# Predicted effects of binder mutations against a zinc-finger domain-containing protein

The target was the transcription factor zinc-finger domain-containing protein from Cystobacterineae, possibly a single domain of it.

Target sequence: MDCPSCNVEMSDLEGDDQTLRKCGDCGGLWIDVADLNRVLLHNNLPGLESQGGKVDAEALTGQCPECQVDLVRVDGGDRQHPLHYDTCESCGGIFLESEFQDATDVKVAVEEIIAFFRHFGAKRKMAAL

Starting binder, the first incumbent: MKELLLRLMKEQGISERRGENAYRFLQRYPQFRNLSEKQLRILAKKSKEYGVVLVAFSIKYNQ

Predicted structure:
Amino acid sequence: MDCPSCNVEMSDLEGDDQTLRKCGDCGGLWIDVADLNRVLLHNNLPGLESQGGKVDAEALTGQCPECQVDLVRVDGGDRQHPLHYDTCESCGGIFLESEFQDATDVKVAVEEIIAFFRHFGAKRKMAAL
Amino acid sequence: MKELLLRLMKEQGISERRGENAYRFLQRYPQFRNLSEKQLRILAKKSKEYGVVLVAFSIKYNQ
Repeated sequence: MDCPSCNVEMSDLEGDDQTLRKCGDCGGLWIDVADLNRVLLHNNLPGLESQGGKVDAEALTGQCPECQVDLVRVDGGDRQHPLHYDTCESCGGIFLESEFQDATDVKVAVEEIIAFFRHFGAKRKMAAL
Repeated sequence: MKELLLRLMKEQGISERRGENAYRFLQRYPQFRNLSEKQLRILAKKSKEYGVVLVAFSIKYNQ
């Protein structure tokens, strides 16, 4: 499974609630959406359905390593601290950019995910359906 | 469900390729395999702005 950003093979990080992939070159993380939602809820964060965010149709993104379709960028955070993730609309995989390239422990990678989403949707929620 | 989903997404200006991706996504997860016509209309209407994955989870877990 190749990193959407670097096209190098990512390493598997297996945990109790999730399997992650980590790029050794850029430090990016790949997680399935069901696993992500479990991580969020188990750590007392809003589930993905409450995180909000808005598609950036103009973003240049990589391709899904499983489905080989273009990823869709979802923007969140605020003007002072903009954040985004990229997602595959075919399989639900989610790619997170990371600043910590040497993290090889799944627990450290999970902490990075939690920190990211603690700030991603704090100010915005999708309109009620 | 496939034919209805693709038609509804096309009406919203969502490409056939993106609509086919959305169908594969819905089939991948058991909780999305039996969405109602009303739920499919919401998915098609909201996905252009918010994306298929977020809207699908919102349909199942916000209501």

All structures and binding effects reported here were computed by a structural model; they are plausible but have not been tested by experiment.

## A22->N with S58->M

The first mutant carried A22->N on helix 2 and S58->M on helix 4. Versus the incumbent, the pair was predicted to bind far worse, so the incumbent stood. A22 had made only marginal contact with target E89, while S58 had rested against target L129. The model could not place the mutant reliably, so its new contacts are unknown. The mutations were not separated, and nothing in the contacts shows which one did the damage.

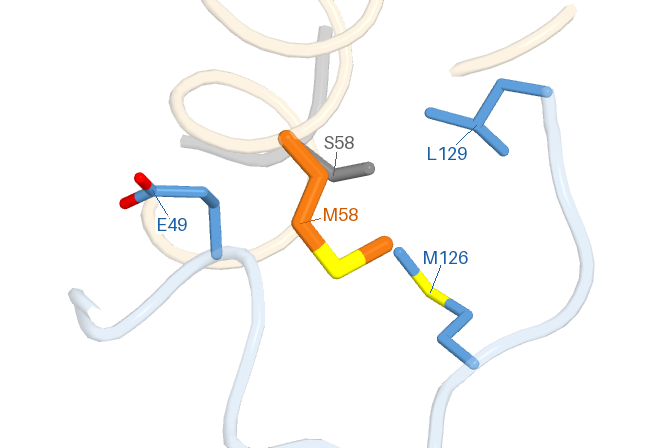
Close-up of S58->M laid onto the earlier design's pose, with the old side chain gray, the new one orange and target residues E49, M126 and L129 blue. The close-ups each come from a single predicted structure, whose polar contacts are dashed; the text counts only contacts that most of the models share.

## G51->F

This mutant changed one loop residue, G51->F. For this binder, the mutation was predicted to hinder binding, and the incumbent was retained. G51 sat close to target V55 and E89 but touched them only lightly. No dependable placement was obtained for F51. A likely reason is size: glycine has no side chain, and a phenyl ring needs room that this close approach may not offer.

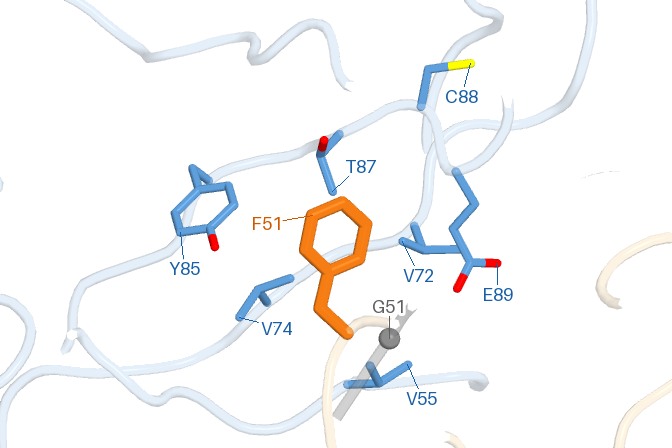
Close-up of G51->F, with target residues V55, V72, V74, Y85, T87, C88 and E89.

## R28->W with Y50->I

This mutant combined R28->W on helix 2 with Y50->I in a loop. Per the model, the pair probably lowered affinity for the target by a large margin, and neither mutation was kept. R28 had formed a salt bridge with target E66 and a side-chain hydrogen bond to the backbone of target C91; Y50 had lain against target M126. The mutant's pose was too uncertain to read. Tryptophan carries no positive charge and could not replace the salt bridge, which may explain part of the loss, but the share due to Y50->I is unknown.

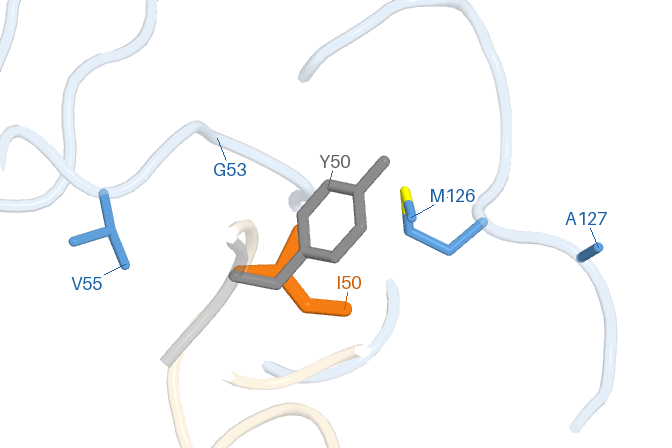
Close-up of Y50->I, with target residues G53, V55, M126 and A127.

## F25->N with Y61->H

Here F25->N on helix 2 was paired with Y61->H on helix 4. Versus the incumbent, the pair was predicted to bind far worse, and the incumbent was unchanged. F25 had packed against target S90, C91 and G92, besides a backbone-to-backbone hydrogen bond with S90. Y61 had packed against target E49. The mutant gave no trustworthy contacts. Asparagine is smaller and polar, so it probably could not supply the same nonpolar packing as F25, though Y61->H may have contributed.

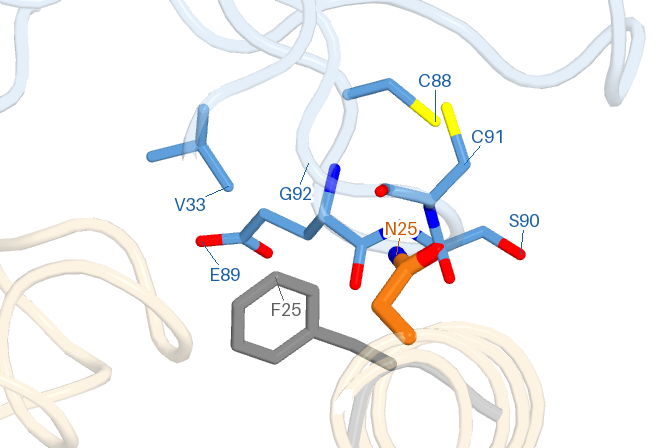
Close-up of F25->N laid onto the earlier design's pose, with target residues V33, C88, E89, S90, C91 and G92.

## F57->Q

This mutant carried F57->Q alone, on helix 4. For this binder, the mutation was predicted to be about binding-neutral, and the incumbent was kept. F57 had packed on target V33, N37 and E49; Q57 kept V33 and E49 but lost N37. Nearby, Y29 lost its packing on V33, and N62 its hydrogen bond to the backbone of target E49, while N21 gained contact with target V69. Glutamine is long enough to retain much of the contact, which may be why the ring was not missed.

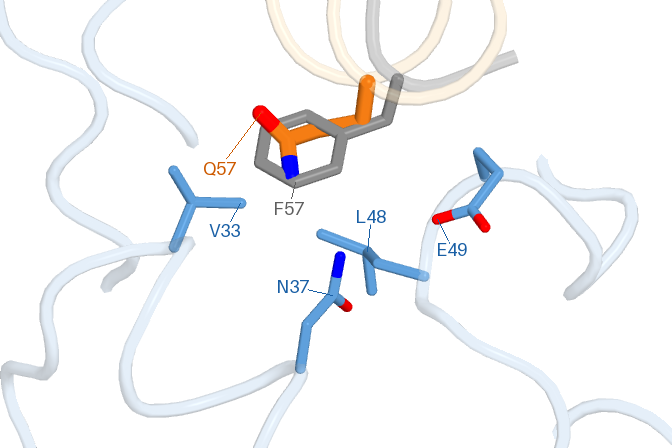
Close-up of F57->Q, with target residues V33, N37, L48 and E49.

## N21->Q with R24->W

Both mutations, N21->Q and R24->W, lay on helix 2. Per the model, the pair probably left affinity for the target about unchanged, so the incumbent stayed. N21 had packed on target S90; Q21 kept that contact and added target V69. Position 24 only grazed S90 before and after. Glutamine has the same amide group as asparagine on a longer chain, which fits the preserved contact and slightly wider reach.

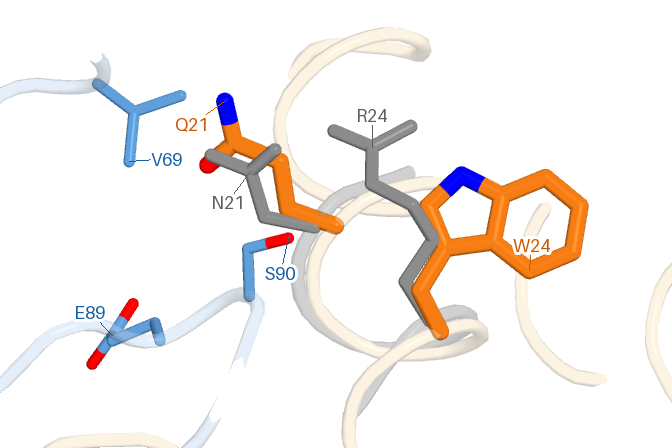
Close-up of N21->Q and R24->W, with target residues V69, E89 and S90.

## R24->L with F25->K

This mutant changed two neighbours on helix 2, R24->L and F25->K. Versus the incumbent, it was predicted to bind far worse, and the incumbent remained in place. R24 had made only slight contact with target S90, whereas F25 had packed on target S90, C91 and G92. The model did not settle on a mutant pose. Lysine brings a charge in place of an aromatic ring, so lost nonpolar packing at position 25 is the likelier cause, although R24->L was not tested alone.

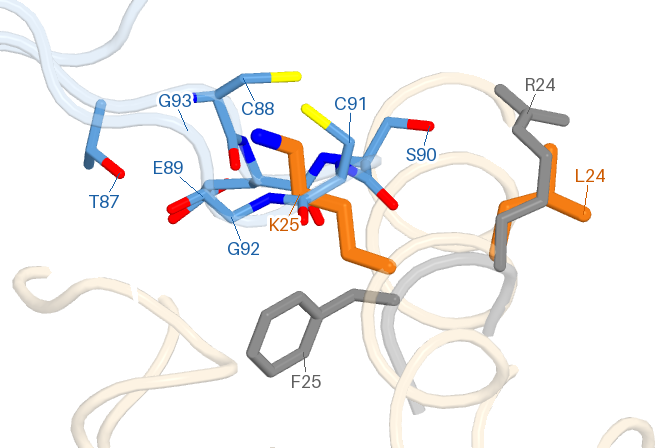
Close-up of F25->K and R24->L laid onto the earlier design's pose, with target residues T87, C88, E89, S90, C91, G92 and G93.

## Y29->M with I59->V

This mutant paired Y29->M in a loop with I59->V on helix 4. For this binder, the pair was predicted to be roughly binding-neutral, and it was not carried forward. Y29 had hydrogen bonds to target D32 and to the backbone of C91, and packed on target V33. M29 kept only the V33 packing. Position 59 stayed at the edge of target L129. Methionine is nonpolar, consistent with contact to V33 without the hydrogen bonds; their loss apparently cost little in this pair.

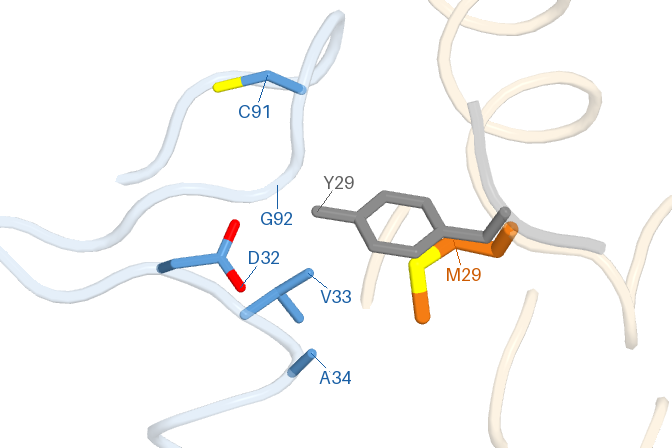
Close-up of Y29->M, with target residues D32, V33, A34, C91 and G92.

## L54->E

This mutant carried L54->E alone, on helix 4. Per the model, the mutation probably boosted affinity for the target, and the mutant became the new incumbent. L54 had packed on target E49, G52 and M126. E54 packed instead on target L48, E49 and Y85, and formed a hydrogen bond with Y85. Elsewhere, R17 gained a salt bridge with target D70, and N21 gained contacts with V69 and E89. A plausible reason is that the polar carboxylate could pair with tyrosine's hydroxyl, which leucine cannot do.

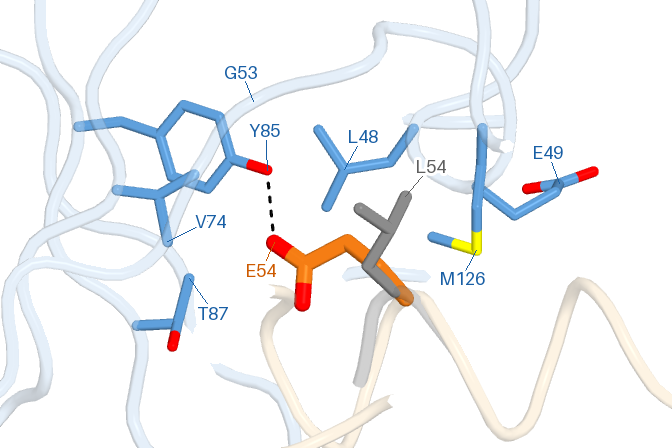
Close-up of L54->E, with target residues L48, E49, G53, V74, Y85, T87 and M126.

## N21->K with Y61->A

On the E54 background, this mutant combined N21->K on helix 2 with Y61->A on helix 4. Versus the incumbent, the pair was predicted to bind far worse, and the incumbent held. N21 had packed on target V69, E89 and S90; K21 kept V69 and S90 but not E89. Position 61 touched target E49 only lightly in both designs. Further away, the R17 salt bridge with target D70 disappeared, as did packing of I42 and K46 on target L129. These lost contacts agree with the predicted drop in binding, but do not show which mutation caused it.

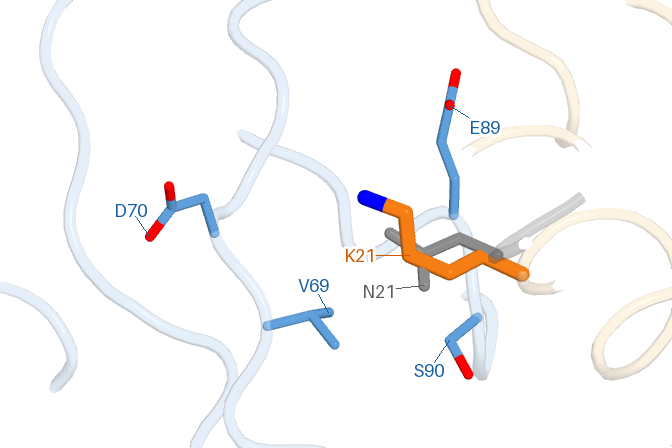
Close-up of N21->K, with target residues V69, D70, E89 and S90.

## R18->M with F57->T

This mutant joined R18->M on helix 2 to F57->T on helix 4. For this binder, the pair was predicted to hinder binding strongly, and it was dropped. R18 had formed a salt bridge with target E89, and F57 had packed on target V33 and E49. No reliable mutant contacts were available. Methionine is uncharged and cannot form that salt bridge, a probable factor, but F57->T also shortened a contacting side chain.

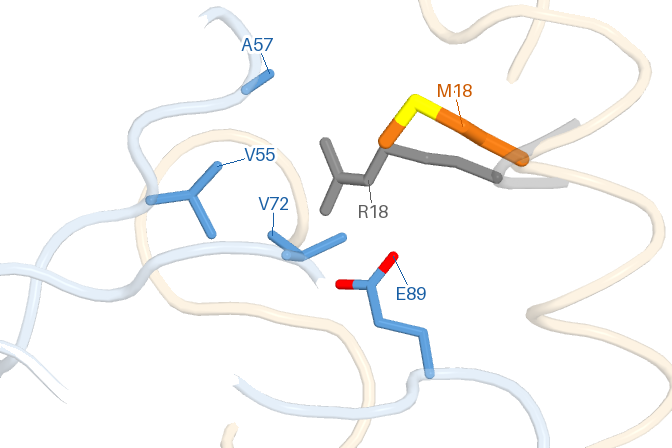
Close-up of R18->M laid onto the earlier design's pose, with target residues V55, A57, V72 and E89.

## R28->Q with E54->W

This mutant paired R28->Q on helix 2 with E54->W on helix 4. Per the model, the pair probably lowered affinity for the target substantially, and the incumbent was kept. R28 gave up its salt bridge with target E66 and its packing on C91; Q28 had a side-chain hydrogen bond to the backbone of target S90. W54 lost the Y85 hydrogen bond but packed on target E49, Q51, G52 and M126. More packing thus did not rescue the mutant, perhaps because both charged groups were gone.

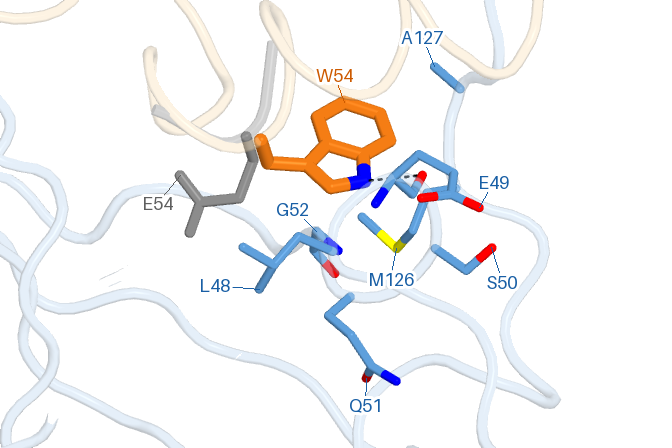
Close-up of E54->W, with target residues L48, E49, S50, Q51, G52, M126 and A127.

## Y29->N

This mutant carried Y29->N alone, in the loop after helix 2. Versus the incumbent, it was predicted to bind about equally well, so the incumbent stayed. Y29 had hydrogen bonds to target D32 and the backbone of C91; N29 had no lasting target contact. R28 lost its salt bridge with target E66 but gained a hydrogen bond to S90, and V53 gained packing on target E89. Those gains may have offset the losses, though the contacts alone would have suggested a less favorable prediction.

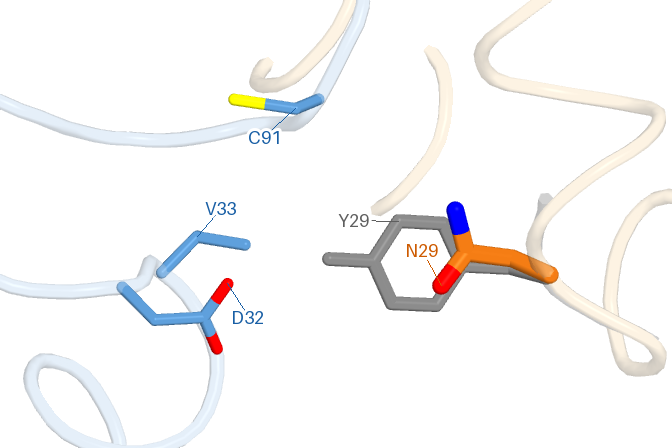
Close-up of Y29->N, with target residues D32, V33 and C91.

## R18->L

This mutant tested R18->L by itself on helix 2. For this binder, the mutation was predicted to hinder binding severely, and the incumbent was unchanged. R18 had held a salt bridge with target E89. The L18 mutant had no well-defined pose, but leucine is nonpolar and cannot replace the charge pairing. With no second mutation present, the predicted loss belongs to this position.

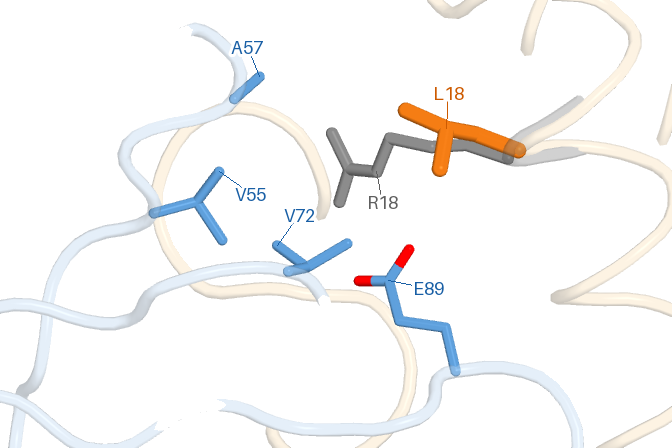
Close-up of R18->L laid onto the earlier design's pose, with target residues V55, A57, V72 and E89.

## Y29->R with S58->F

This mutant combined Y29->R in the loop with S58->F on helix 4. Per the model, the pair probably boosted affinity for the target, and both mutations entered the new incumbent. R29 formed a salt bridge with target D32 and kept the side-chain hydrogen bond to the backbone of C91. S58 had only brushed target E49, M126 and L129; F58 packed on E49, M126 and A128. Added charge pairing and a larger nonpolar surface both offer plausible reasons, but their shares were not isolated.

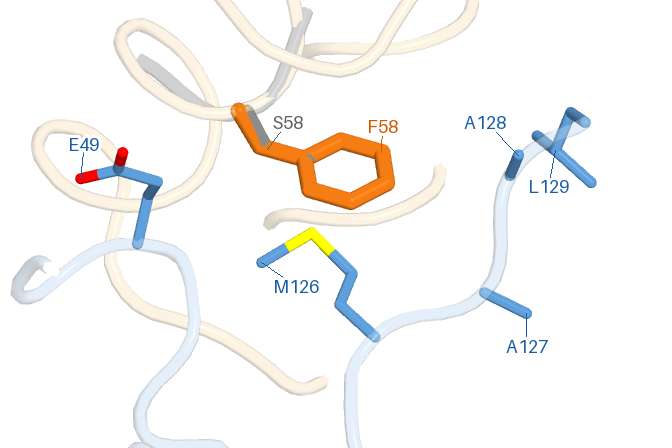
Close-up of S58->F, with target residues E49, M126, A127, A128 and L129.

## V53->F with E54->H

This mutant changed adjacent helix 4 residues, V53->F and E54->H. Versus the incumbent, the pair was predicted to bind far worse, and neither mutation was adopted. V53 had packed on target V33; E54 had packed on target L48 and Y85 and hydrogen-bonded to Y85. The new arrangement could not be modelled with confidence. Phenylalanine's extra bulk may have been hard to fit beside V33, but the effect of losing E54 cannot be separated from it.

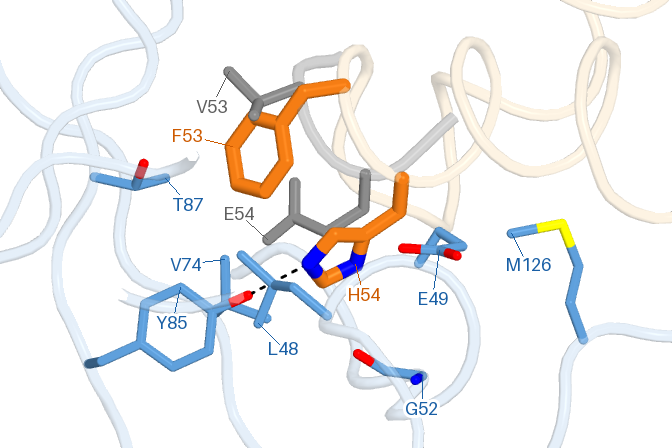
Close-up of E54->H and V53->F, with target residues L48, E49, G52, V74, Y85, T87 and M126.

## F57->I with K60->F

This mutant carried F57->I and K60->F, both on helix 4. For this binder, the pair was predicted to help binding, and it became the new incumbent. I57 kept the packing of F57 on target V33 and E49. Position 60 had no lasting target contact with either residue. Isoleucine preserved a nonpolar surface, but the contacts do not explain the improvement or show which mutation supplied it.

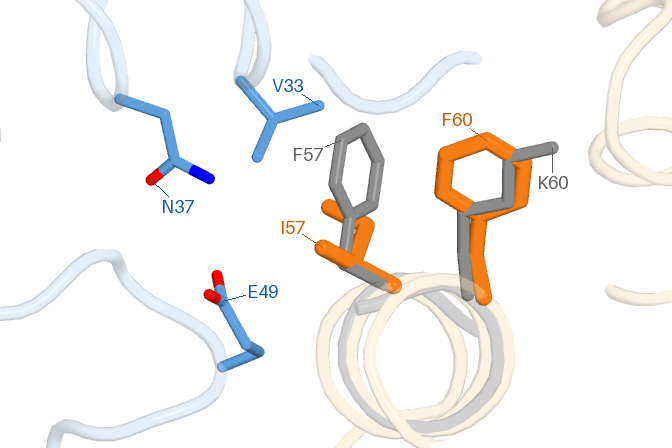
Close-up of F57->I and K60->F, with target residues V33, N37 and E49.

## F58->L

This mutant changed F58->L alone, on helix 4. Per the model, the mutation probably left affinity for the target about unchanged, and F58 was retained. F58 had packed on target E49, M126 and A128; L58 kept E49 and M126 and exchanged A128 for L129. Both side chains are sizeable and nonpolar, which may be why one could stand in for the other.

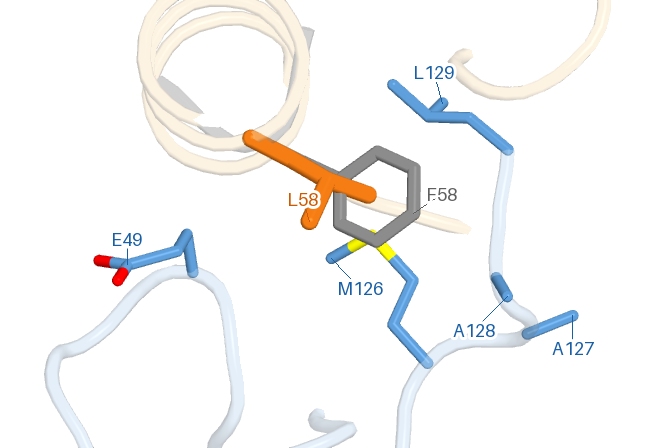
Close-up of F58->L, with target residues E49, M126, A127, A128 and L129.

## R28->E with R29->Y

This mutant combined R28->E on helix 2 with R29->Y in the following loop. Versus the incumbent, the pair was predicted to bind far worse, and the incumbent stood. R28 had a side-chain hydrogen bond to the backbone of target S90 and packed on C91; R29 had its salt bridge with target D32 and a side-chain hydrogen bond to the backbone of C91. The mutant's contacts could not be resolved. Replacing two positive charges with one negative and one neutral residue probably suited this acidic patch poorly.

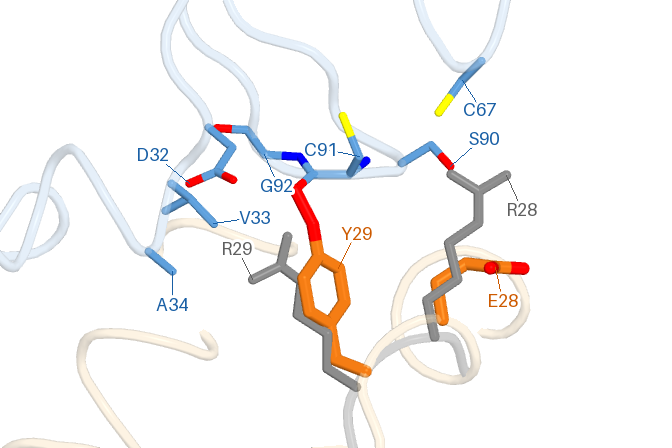
Close-up of R29->Y and R28->E, with target residues D32, V33, A34, C67, S90, C91 and G92.

## The overall best binder

The last incumbent was the best design overall, carrying L54->E, Y29->R, S58->F, F57->I and K60->F. It was predicted to bind far better than the starting binder, with a confidently modelled interface.

Final binder: MKELLLRLMKEQGISERRGENAYRFLQRRPQFRNLSEKQLRILAKKSKEYGVVEVAIFIFYNQ

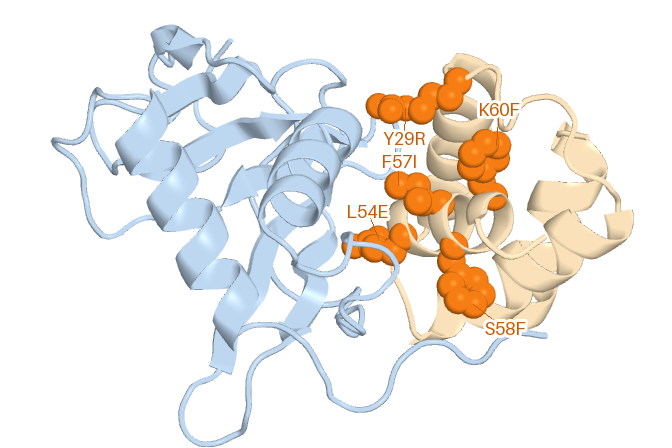
The whole final complex, with the target pale blue, the binder pale orange and the side chains that differ from the start shown as orange spheres.

## What this target wants from a binder

The predictions favored positive charge on helix 2 facing the target's acidic residues. R18, opposite target E89, had the clearest support, since R18->L alone was severely unfavorable. R28 also appeared worth keeping: tryptophan, glutamine and glutamate there all accompanied large predicted losses, though always beside a second mutation.

Position 25 appeared to need a nonpolar aromatic residue against target S90, C91 and G92; asparagine and lysine both featured in pairs predicted to bind far worse. At position 29, arginine could pair with target D32 and was part of an improved design, but the neutral result for Y29->N suggests that side-chain contact there was not essential.

On helix 4, glutamate at position 54 was favored over leucine on its own evidence, with a hydrogen bond to target Y85. Position 58 accepted phenylalanine or leucine near target M126, while methionine appeared only in a failed pair. Position 57 tolerated glutamine, and isoleucine there belonged to an improved pair; the benefit of K60->F remains unassigned.

The predictions advise against a bulky phenylalanine at G51, against removing the charge at R18, and against trading E54's polar contact for extra packing without testing that change alone.